Mutating a minibinder against ArsD

The target was the bacterial arsenical resistance operon transcriptional repressor ArsD.

Target sequence: MKIEFYEPAMCCTTGLCGPSVDERLVRLNEDLRRLQAEEPGITVERYAINQRPFKFRDNADVYKLVTANGKKILPVTTVDGKVVKTRNYPSYDEMRAELDRGTHES

Starting minibinder: SSKDAEDLEPLISLILDEIKDLIKRILKSAKGKSDEEKEKVEEKLKQVKELAKEIVKVVKKKKGGPDVEDEIEALLAQVFQILYALN

In silico complex, binder last:
């Protein structure tokens, strides 16, 4: 299972490099650490638009969403290429539900 | 196609808007700095503006492929490295 985040412009890979702390990014980093520890077989990738614009082009659904709505649609989350959340990061429970759905449907 | 530079034009426009917003914030923050510090800020922002012009030029050539995409990523990295260092 691969979870991909398409994110607004960031100063570094985690976005936690400026003088002010974004609590959404703190929570995301904690939730991802927990999820990866529980499920070491998942792959998590994060793409900031200023760092990896090609990734935004490579997913046709993400590309269409971002070009139609602008940066306010970000962040966008995909699971195995399928868009599952826009405008906000998924919670731990939402990511866990996507993981469990994939396991039951295989 | 996933590698066409033409498909980057709308994404590049969004990134250029973010660059403009960062420049505005940097200039607002610089108002409280010494004349020497303000001069350094303006010099770095001139470099950013030249890099941004080069990004637009590369995108408008509409050539695809890994070399063009690597060039765009390298230019963007230089721009944001400067901007976040000033912010």
């Amino acid at each position: 299972m691969k979870i991909e985040f398409y994110e607004p412009a960031m100063c570094c890979t985690t976005g936690l490099c400026g003088p002010s702390v974004d609590e959404r990014l703190v929570r995301l980093n904690e939730d991802l650490r927990r999820l990866q520890a529980e499920e070491p077989g998942i792959t998590v990738e994060r793409y900031a638009i200023n760092q990896r614009p090609f990734k935004f082009r490579d997913n046709a659904d993400v590309y269409k969403l971002v070009t139609a709505n602008g940066k306010k649609i970000l962040p966008v989350t995909t699971v195995d290429g399928k868009v599952v959340k826009t405008r906000n990061y998924p919670s731990y429970d939402e990511m866990r539900a996507e993981l469990d759905r994939g396991t039951h449907e295989s | 196609s996933s590698k066409d530079a033409e498909d980057l034009e709308p994404l590049i426009s969004l990134i250029l808007d973010e660059i403009k917003d960062l420049i505005k914030r940097i200039l607002k923050s610089a108002k409280g700095k010494s004349d020497e510090e303000k001069e350094k800020v303006e010099e770095k922002l001139k470099q950013v503006k030249e890099l941004a012009k080069e990004i637009v030029k590369v995108v408008k050539k509409k050539k695809g492929g890994p070399d063009v995409e690597d060039e765009i990523e390298a230019l963007l990295a230089q721009v944001f490295q400067i901007l976040y260092a000033l912010n």

Every structure and binding effect described here was predicted by computer, not measured.

1. The first mutant carried P10->R in helix 1, and predicted binding was reduced. The proline had rested against target T67. Arginine kept that contact and hydrogen-bonded to the T67 backbone, but binder L8, L11 and L14 lost touch with target R57, F56 and G70, respectively. Proline constrains the backbone, so replacing it may have altered how this stretch of helix was seated. The starting design remained the running best.

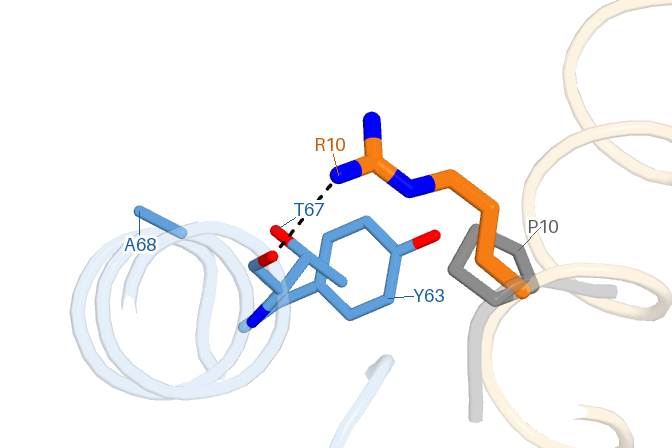
P10->R near target Y63, T67 and A68, with the old side chain in gray, the new one in orange and target residues in blue. Throughout, dashed lines are the polar contacts of just the one model drawn; only those that persist from model to model count as bonds in the text.

2. K3->Q, in the binder's N-terminal loop, left predicted binding unchanged. Neither lysine nor glutamine made a lasting contact with ArsD, which probably explained why the charge mattered little. Binder L8 slipped off target R57 at no evident cost, and the mutation was not kept.

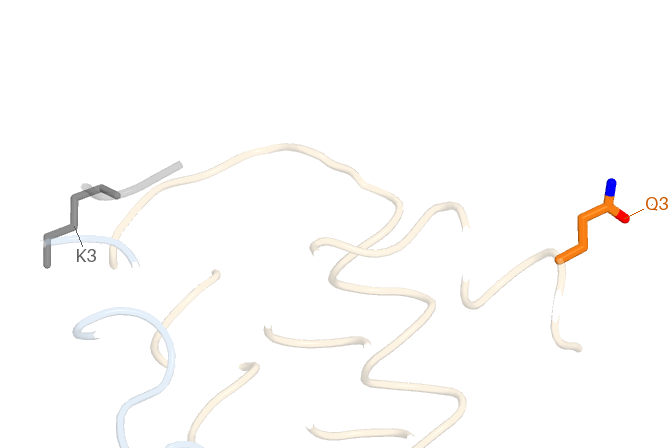
K3->Q, with the old binder laid onto the new pose and no target residue near enough to draw.

3. The next mutant combined S1->G in the same loop with D21->S in helix 1, and the pair was predicted to be tolerated. Position 1 engaged the target in neither form. Binder D21 had formed a salt bridge with target K71, which neutral serine could not maintain, so that bridge appeared dispensable. The running best stayed as it was.

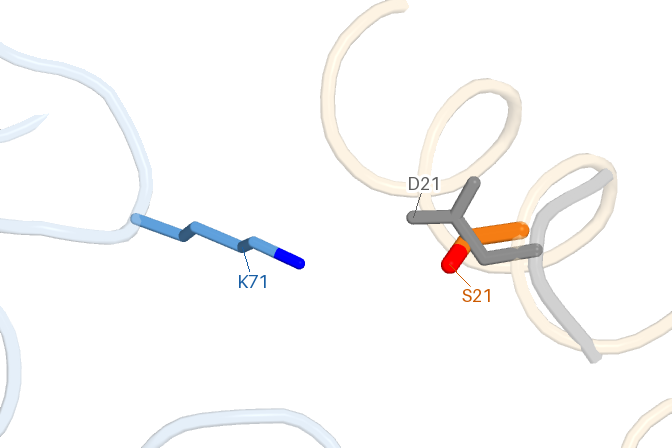
D21->S beside target K71.

4. With E69->D in helix 3, predicted binding was about the same. Aspartate is a methylene shorter than glutamate, yet it still lay against target F54 and paired with the positive charge of target R57. Either acid seemed able to serve here, and E69 was retained.

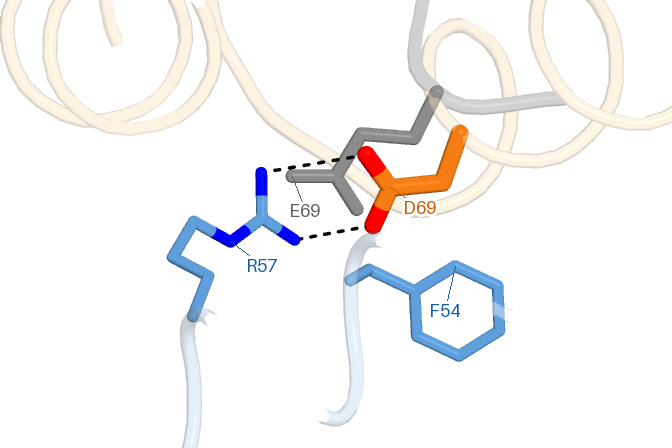
E69->D with target F54 and R57.

5. Further along helix 3, F80->Q made predicted binding far weaker. The phenyl ring had leaned on target N50, whereas glutamine met target Q51, and the binder shifted on ArsD. Binder Y84 lost its packing and hydrogen bond with target M10, and binder L11 traded target F56 for I49 and P53. A new salt bridge from binder D17 to target K71 did not compensate. The broad, rigid ring probably braced the binding pose in a way that a flexible polar chain could not.

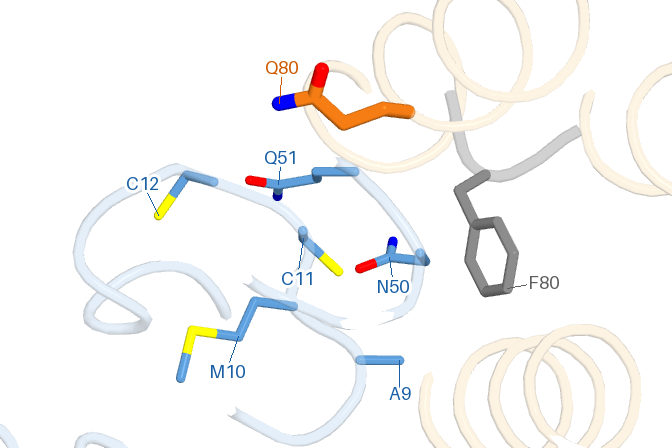
F80->Q among target A9, M10, C11, C12, N50 and Q51.

6. I15->Y, in helix 1, was predicted to be damaging. Isoleucine had made a hydrophobic contact with target I49, which tyrosine only grazed. Neighboring binder residues picked up contacts, including L11 with target F54, but these did not rescue the mutant. The large ring with its polar tip may have fitted poorly where a compact aliphatic group had been.

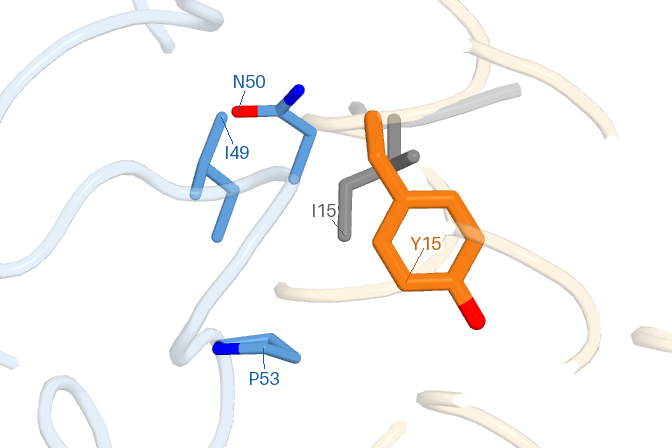
I15->Y near target I49, N50 and P53.

7. Two helix 1 mutations, L11->I and I15->A, together left predicted binding unchanged. Binder L11 had touched target F56 and Y63, and isoleucine reached I49 and P53 as well. The small alanine, however, scarcely met target I49, and the backbone of binder D7 lost its hydrogen bond to target Y63. A gain at one position may have offset a loss at the other, although the pair could not establish that. Neither mutation was adopted from this mutant.

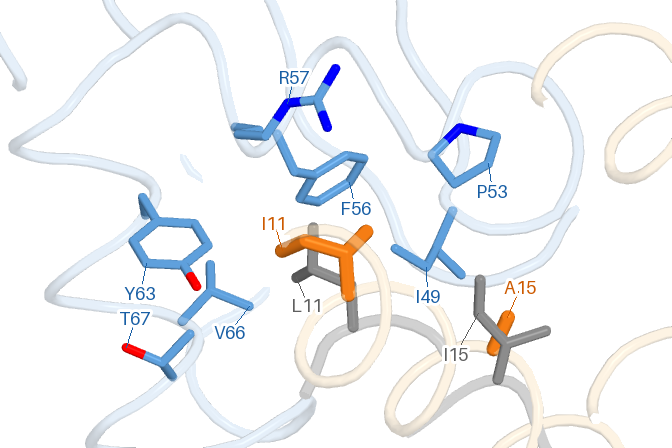
L11->I and I15->A with target I49, P53, F56, R57, Y63, V66 and T67.

8. When L11->I was paired with Y84->N in helix 3, predicted binding was improved. Isoleucine again added target I49 and P53 to the contacts with F56 and Y63, suggesting that branching nearer the backbone suited this hydrophobic patch. Asparagine stayed against target C11 but gave up tyrosine's packing on target M10 and its hydrogen bond to that residue's backbone. Binder I15 also reached target N50. Neither mutation was tested alone, so the credit belonged to the pair, and this mutant became the running best.

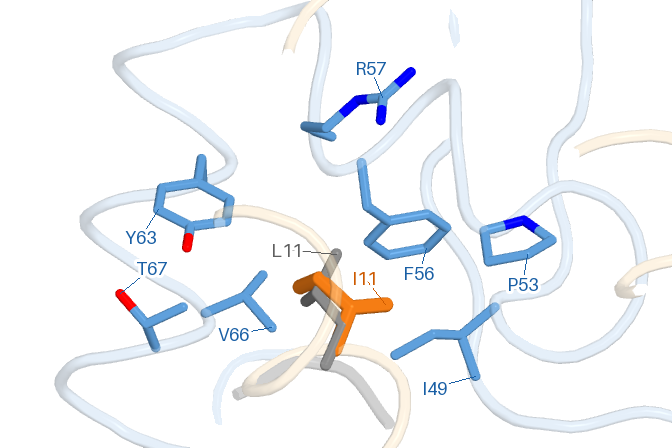
L11->I facing target I49, P53, F56, R57, Y63, V66 and T67.

9. On that new background, L14->F and L22->S in helix 1 gave weaker predicted binding. Binder L14 had nestled among target I49, V66 and G70; phenylalanine kept V66 and G70 but left I49 for T67 and K71. Serine gave up the contact that binder L22 had made with target C17. Either the bulkier ring or the missing hydrophobic side chain could have been responsible, and both leucines were retained.

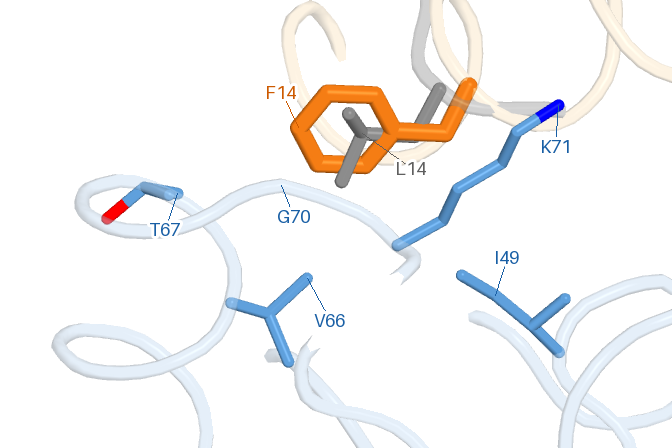
L14->F with target I49, V66, T67, G70 and K71.

10. P10->R was then tried on the running best, and predicted binding was greatly reduced. Arginine touched target T67, as proline had. Nearby, binder D7 bonded to target Y63 through its side chain instead of its backbone, while binder L8 left target P53 and binder I11 left target F56. As in the first mutant, the harm seemed to come from unsettling the neighboring residues.

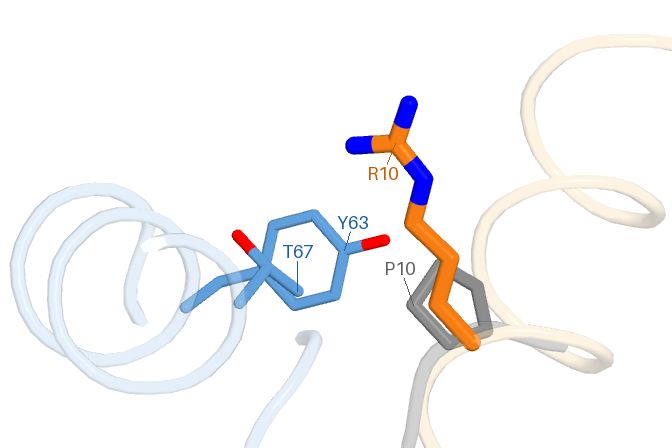
P10->R beside target Y63 and T67.

11. The single mutation L8->M, early in helix 1, was predicted to be advantageous. In the running best, leucine had contacted target P53 and F54, and methionine held both while extending to R57. Its longer, unbranched chain probably bent more easily along those rings and the nonpolar part of the arginine. This mutant became the running best, carrying M8, I11 and N84.

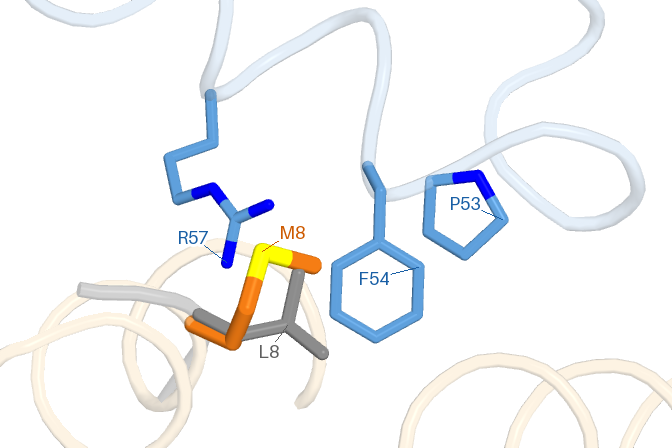
L8->M against target P53, F54 and R57.

12. With P10->I, predicted binding became much weaker. The contact with target T67 survived, but binder M8 came away from target P53 and R57, and binder D7 again swapped its backbone hydrogen bond to target Y63 for a side-chain one. A hydrophobic replacement had now fared badly alongside a charged one, which pointed to proline's backbone geometry as the likely requirement.

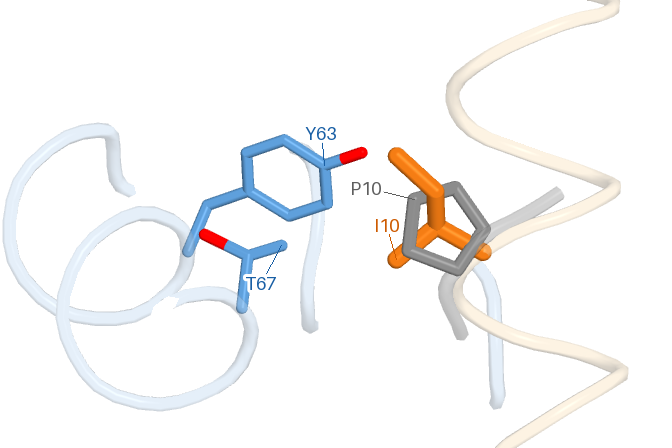
P10->I next to target Y63 and T67.

13. Combining D7->E in helix 1 with the reversion N84->Y left predicted binding essentially unchanged. Glutamate kept the hydrogen bond from its backbone to target Y63 but no longer lay against target R57. Tyrosine touched target M10 as well as C11, while binder I15 and L22 lost target N50 and C17, respectively. The result hinted that asparagine at position 84 was not essential. The running best was kept.

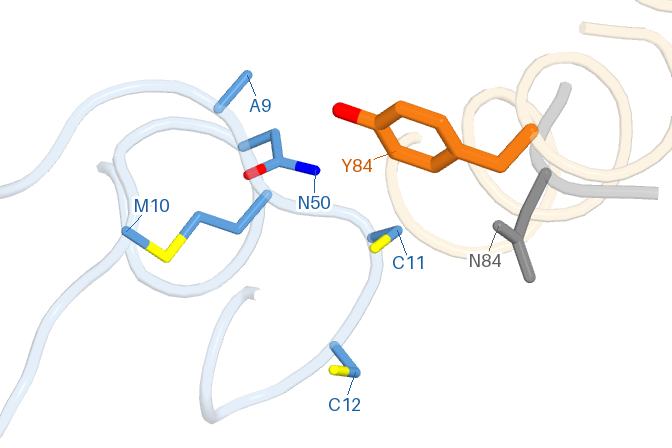
N84->Y among target A9, M10, C11, C12 and N50.

14. D7->E came next with V56->I in binder helix 2, a combination predicted to be tolerated. Neither valine nor isoleucine had a persistent contact with ArsD. Glutamate again let go of target R57 while preserving the bond to target Y63, plausibly because a backbone hydrogen bond depends little on side-chain length. Neither mutation was carried forward.

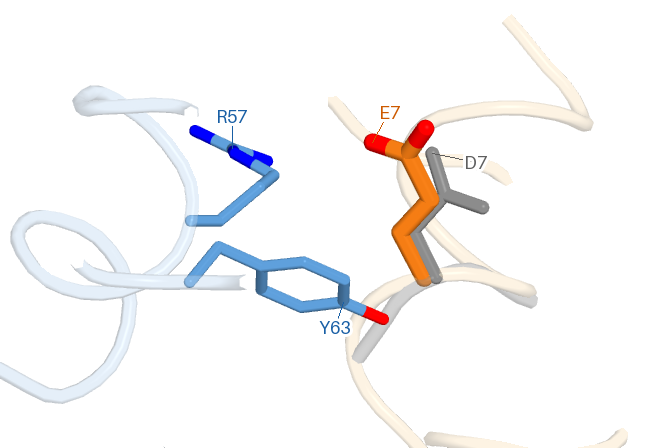
D7->E with target R57 and Y63.

15. Pairing D7->E with D17->R, also in helix 1, reduced predicted binding. Position 7 behaved as before, and position 17 held no stable contact as either residue. Binder I11 gained target V66, but binder M8 and L22 lost target P53 and C17, respectively. Since D7->E had been tolerated in other pairs, suspicion fell on the charge reversal, perhaps through repulsion from target K71. The direct contacts did not settle the cause.

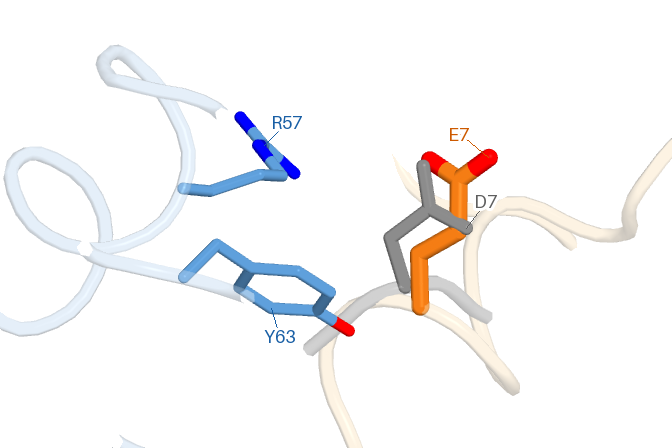
D7->E near target R57 and Y63.

16. R25->M in helix 1 and L76->Y in helix 3 were together predicted to be severely damaging. Binder R25 had only brushed target C17, and methionine made no lasting contact. Binder L76 had sat on target P53, whereas tyrosine lay against I49 and N50. Binder M8 also lost target P53 and R57, and binder D7 lost R57. The larger ring may have disrupted the fit around P53, though its effect was not isolated.

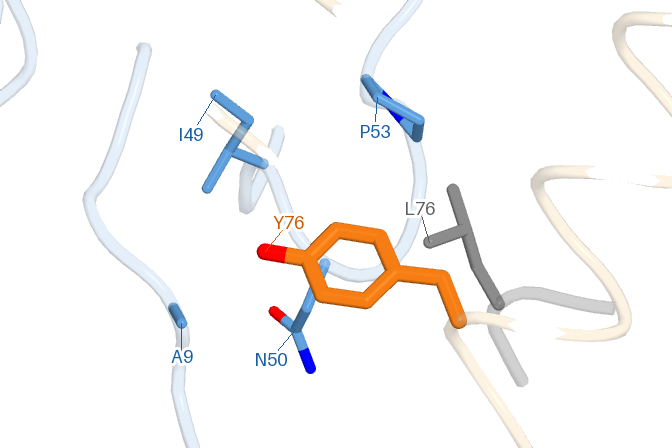
L76->Y with target A9, I49, N50 and P53.

17. For L14->V with N84->Y, predicted binding was unchanged. Valine preserved leucine's contacts with target I49, V66 and G70 and added K71, so a smaller aliphatic group seemed sufficient. Tyrosine kept target C11, added M10 and hydrogen-bonded to the backbone of target A9 and M10. Those gains may have been balanced by binder I15 and L22 parting from target N50 and C17. The running best was not replaced.

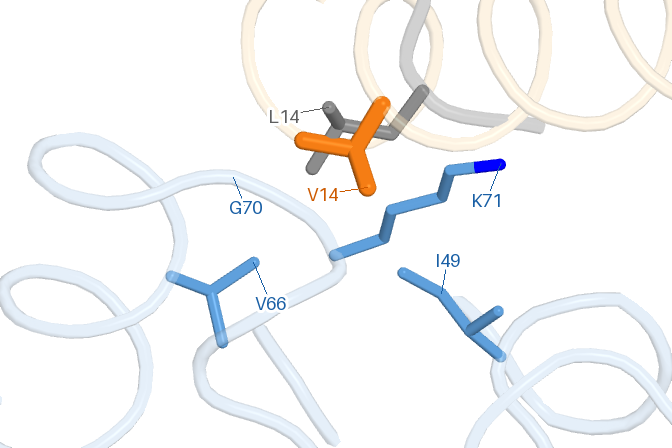
L14->V beside target I49, V66, G70 and K71.

The best design overall was mutant 11, which carried L8->M, L11->I and Y84->N. Its predicted binding was stronger than that of the starting design, and its interface was modelled with confidence.

Final sequence: SSKDAEDMEPIISLILDEIKDLIKRILKSAKGKSDEEKEKVEEKLKQVKELAKEIVKVVKKKKGGPDVEDEIEALLAQVFQILNALN

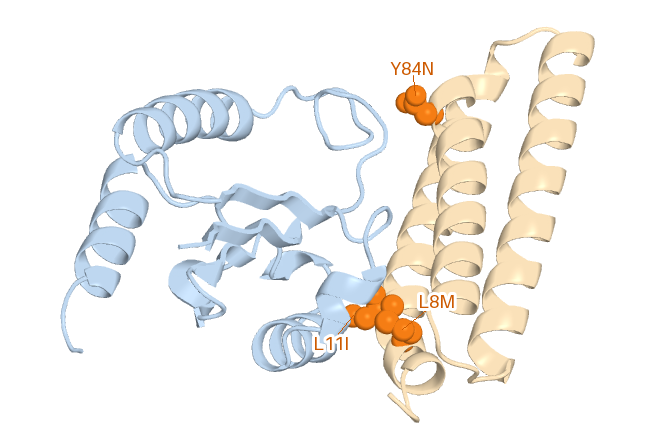
The final complex, with ArsD in pale blue, the binder in pale orange and the side chains that differ from the start as orange spheres.

Taken together, the predictions favored a binder that laid aliphatic side chains from helix 1 across target I49, P53, F54, F56, Y63 and V66. That meant flexible methionine at binder position 8, isoleucine at 11 and 15, and leucine or possibly valine at 14, with proline retained at 10. On helix 3, they favored aromatic F80 against target N50 and, less certainly, L76 against target P53, while position 84 accepted asparagine or tyrosine beside target C11.

Acidic binder residues complemented the target's positive charges, with D4 and E69 facing R57, and E18 and D21 facing K71. Either acid served at 69, and the D21 bridge appeared optional. The predictions argued most clearly against arginine or isoleucine at binder position 10, glutamine at 80 and tyrosine at 15. On the weaker evidence of paired mutations, they also discouraged aromatic rings at 14 and 76, serine at 22 and a positive charge at 17.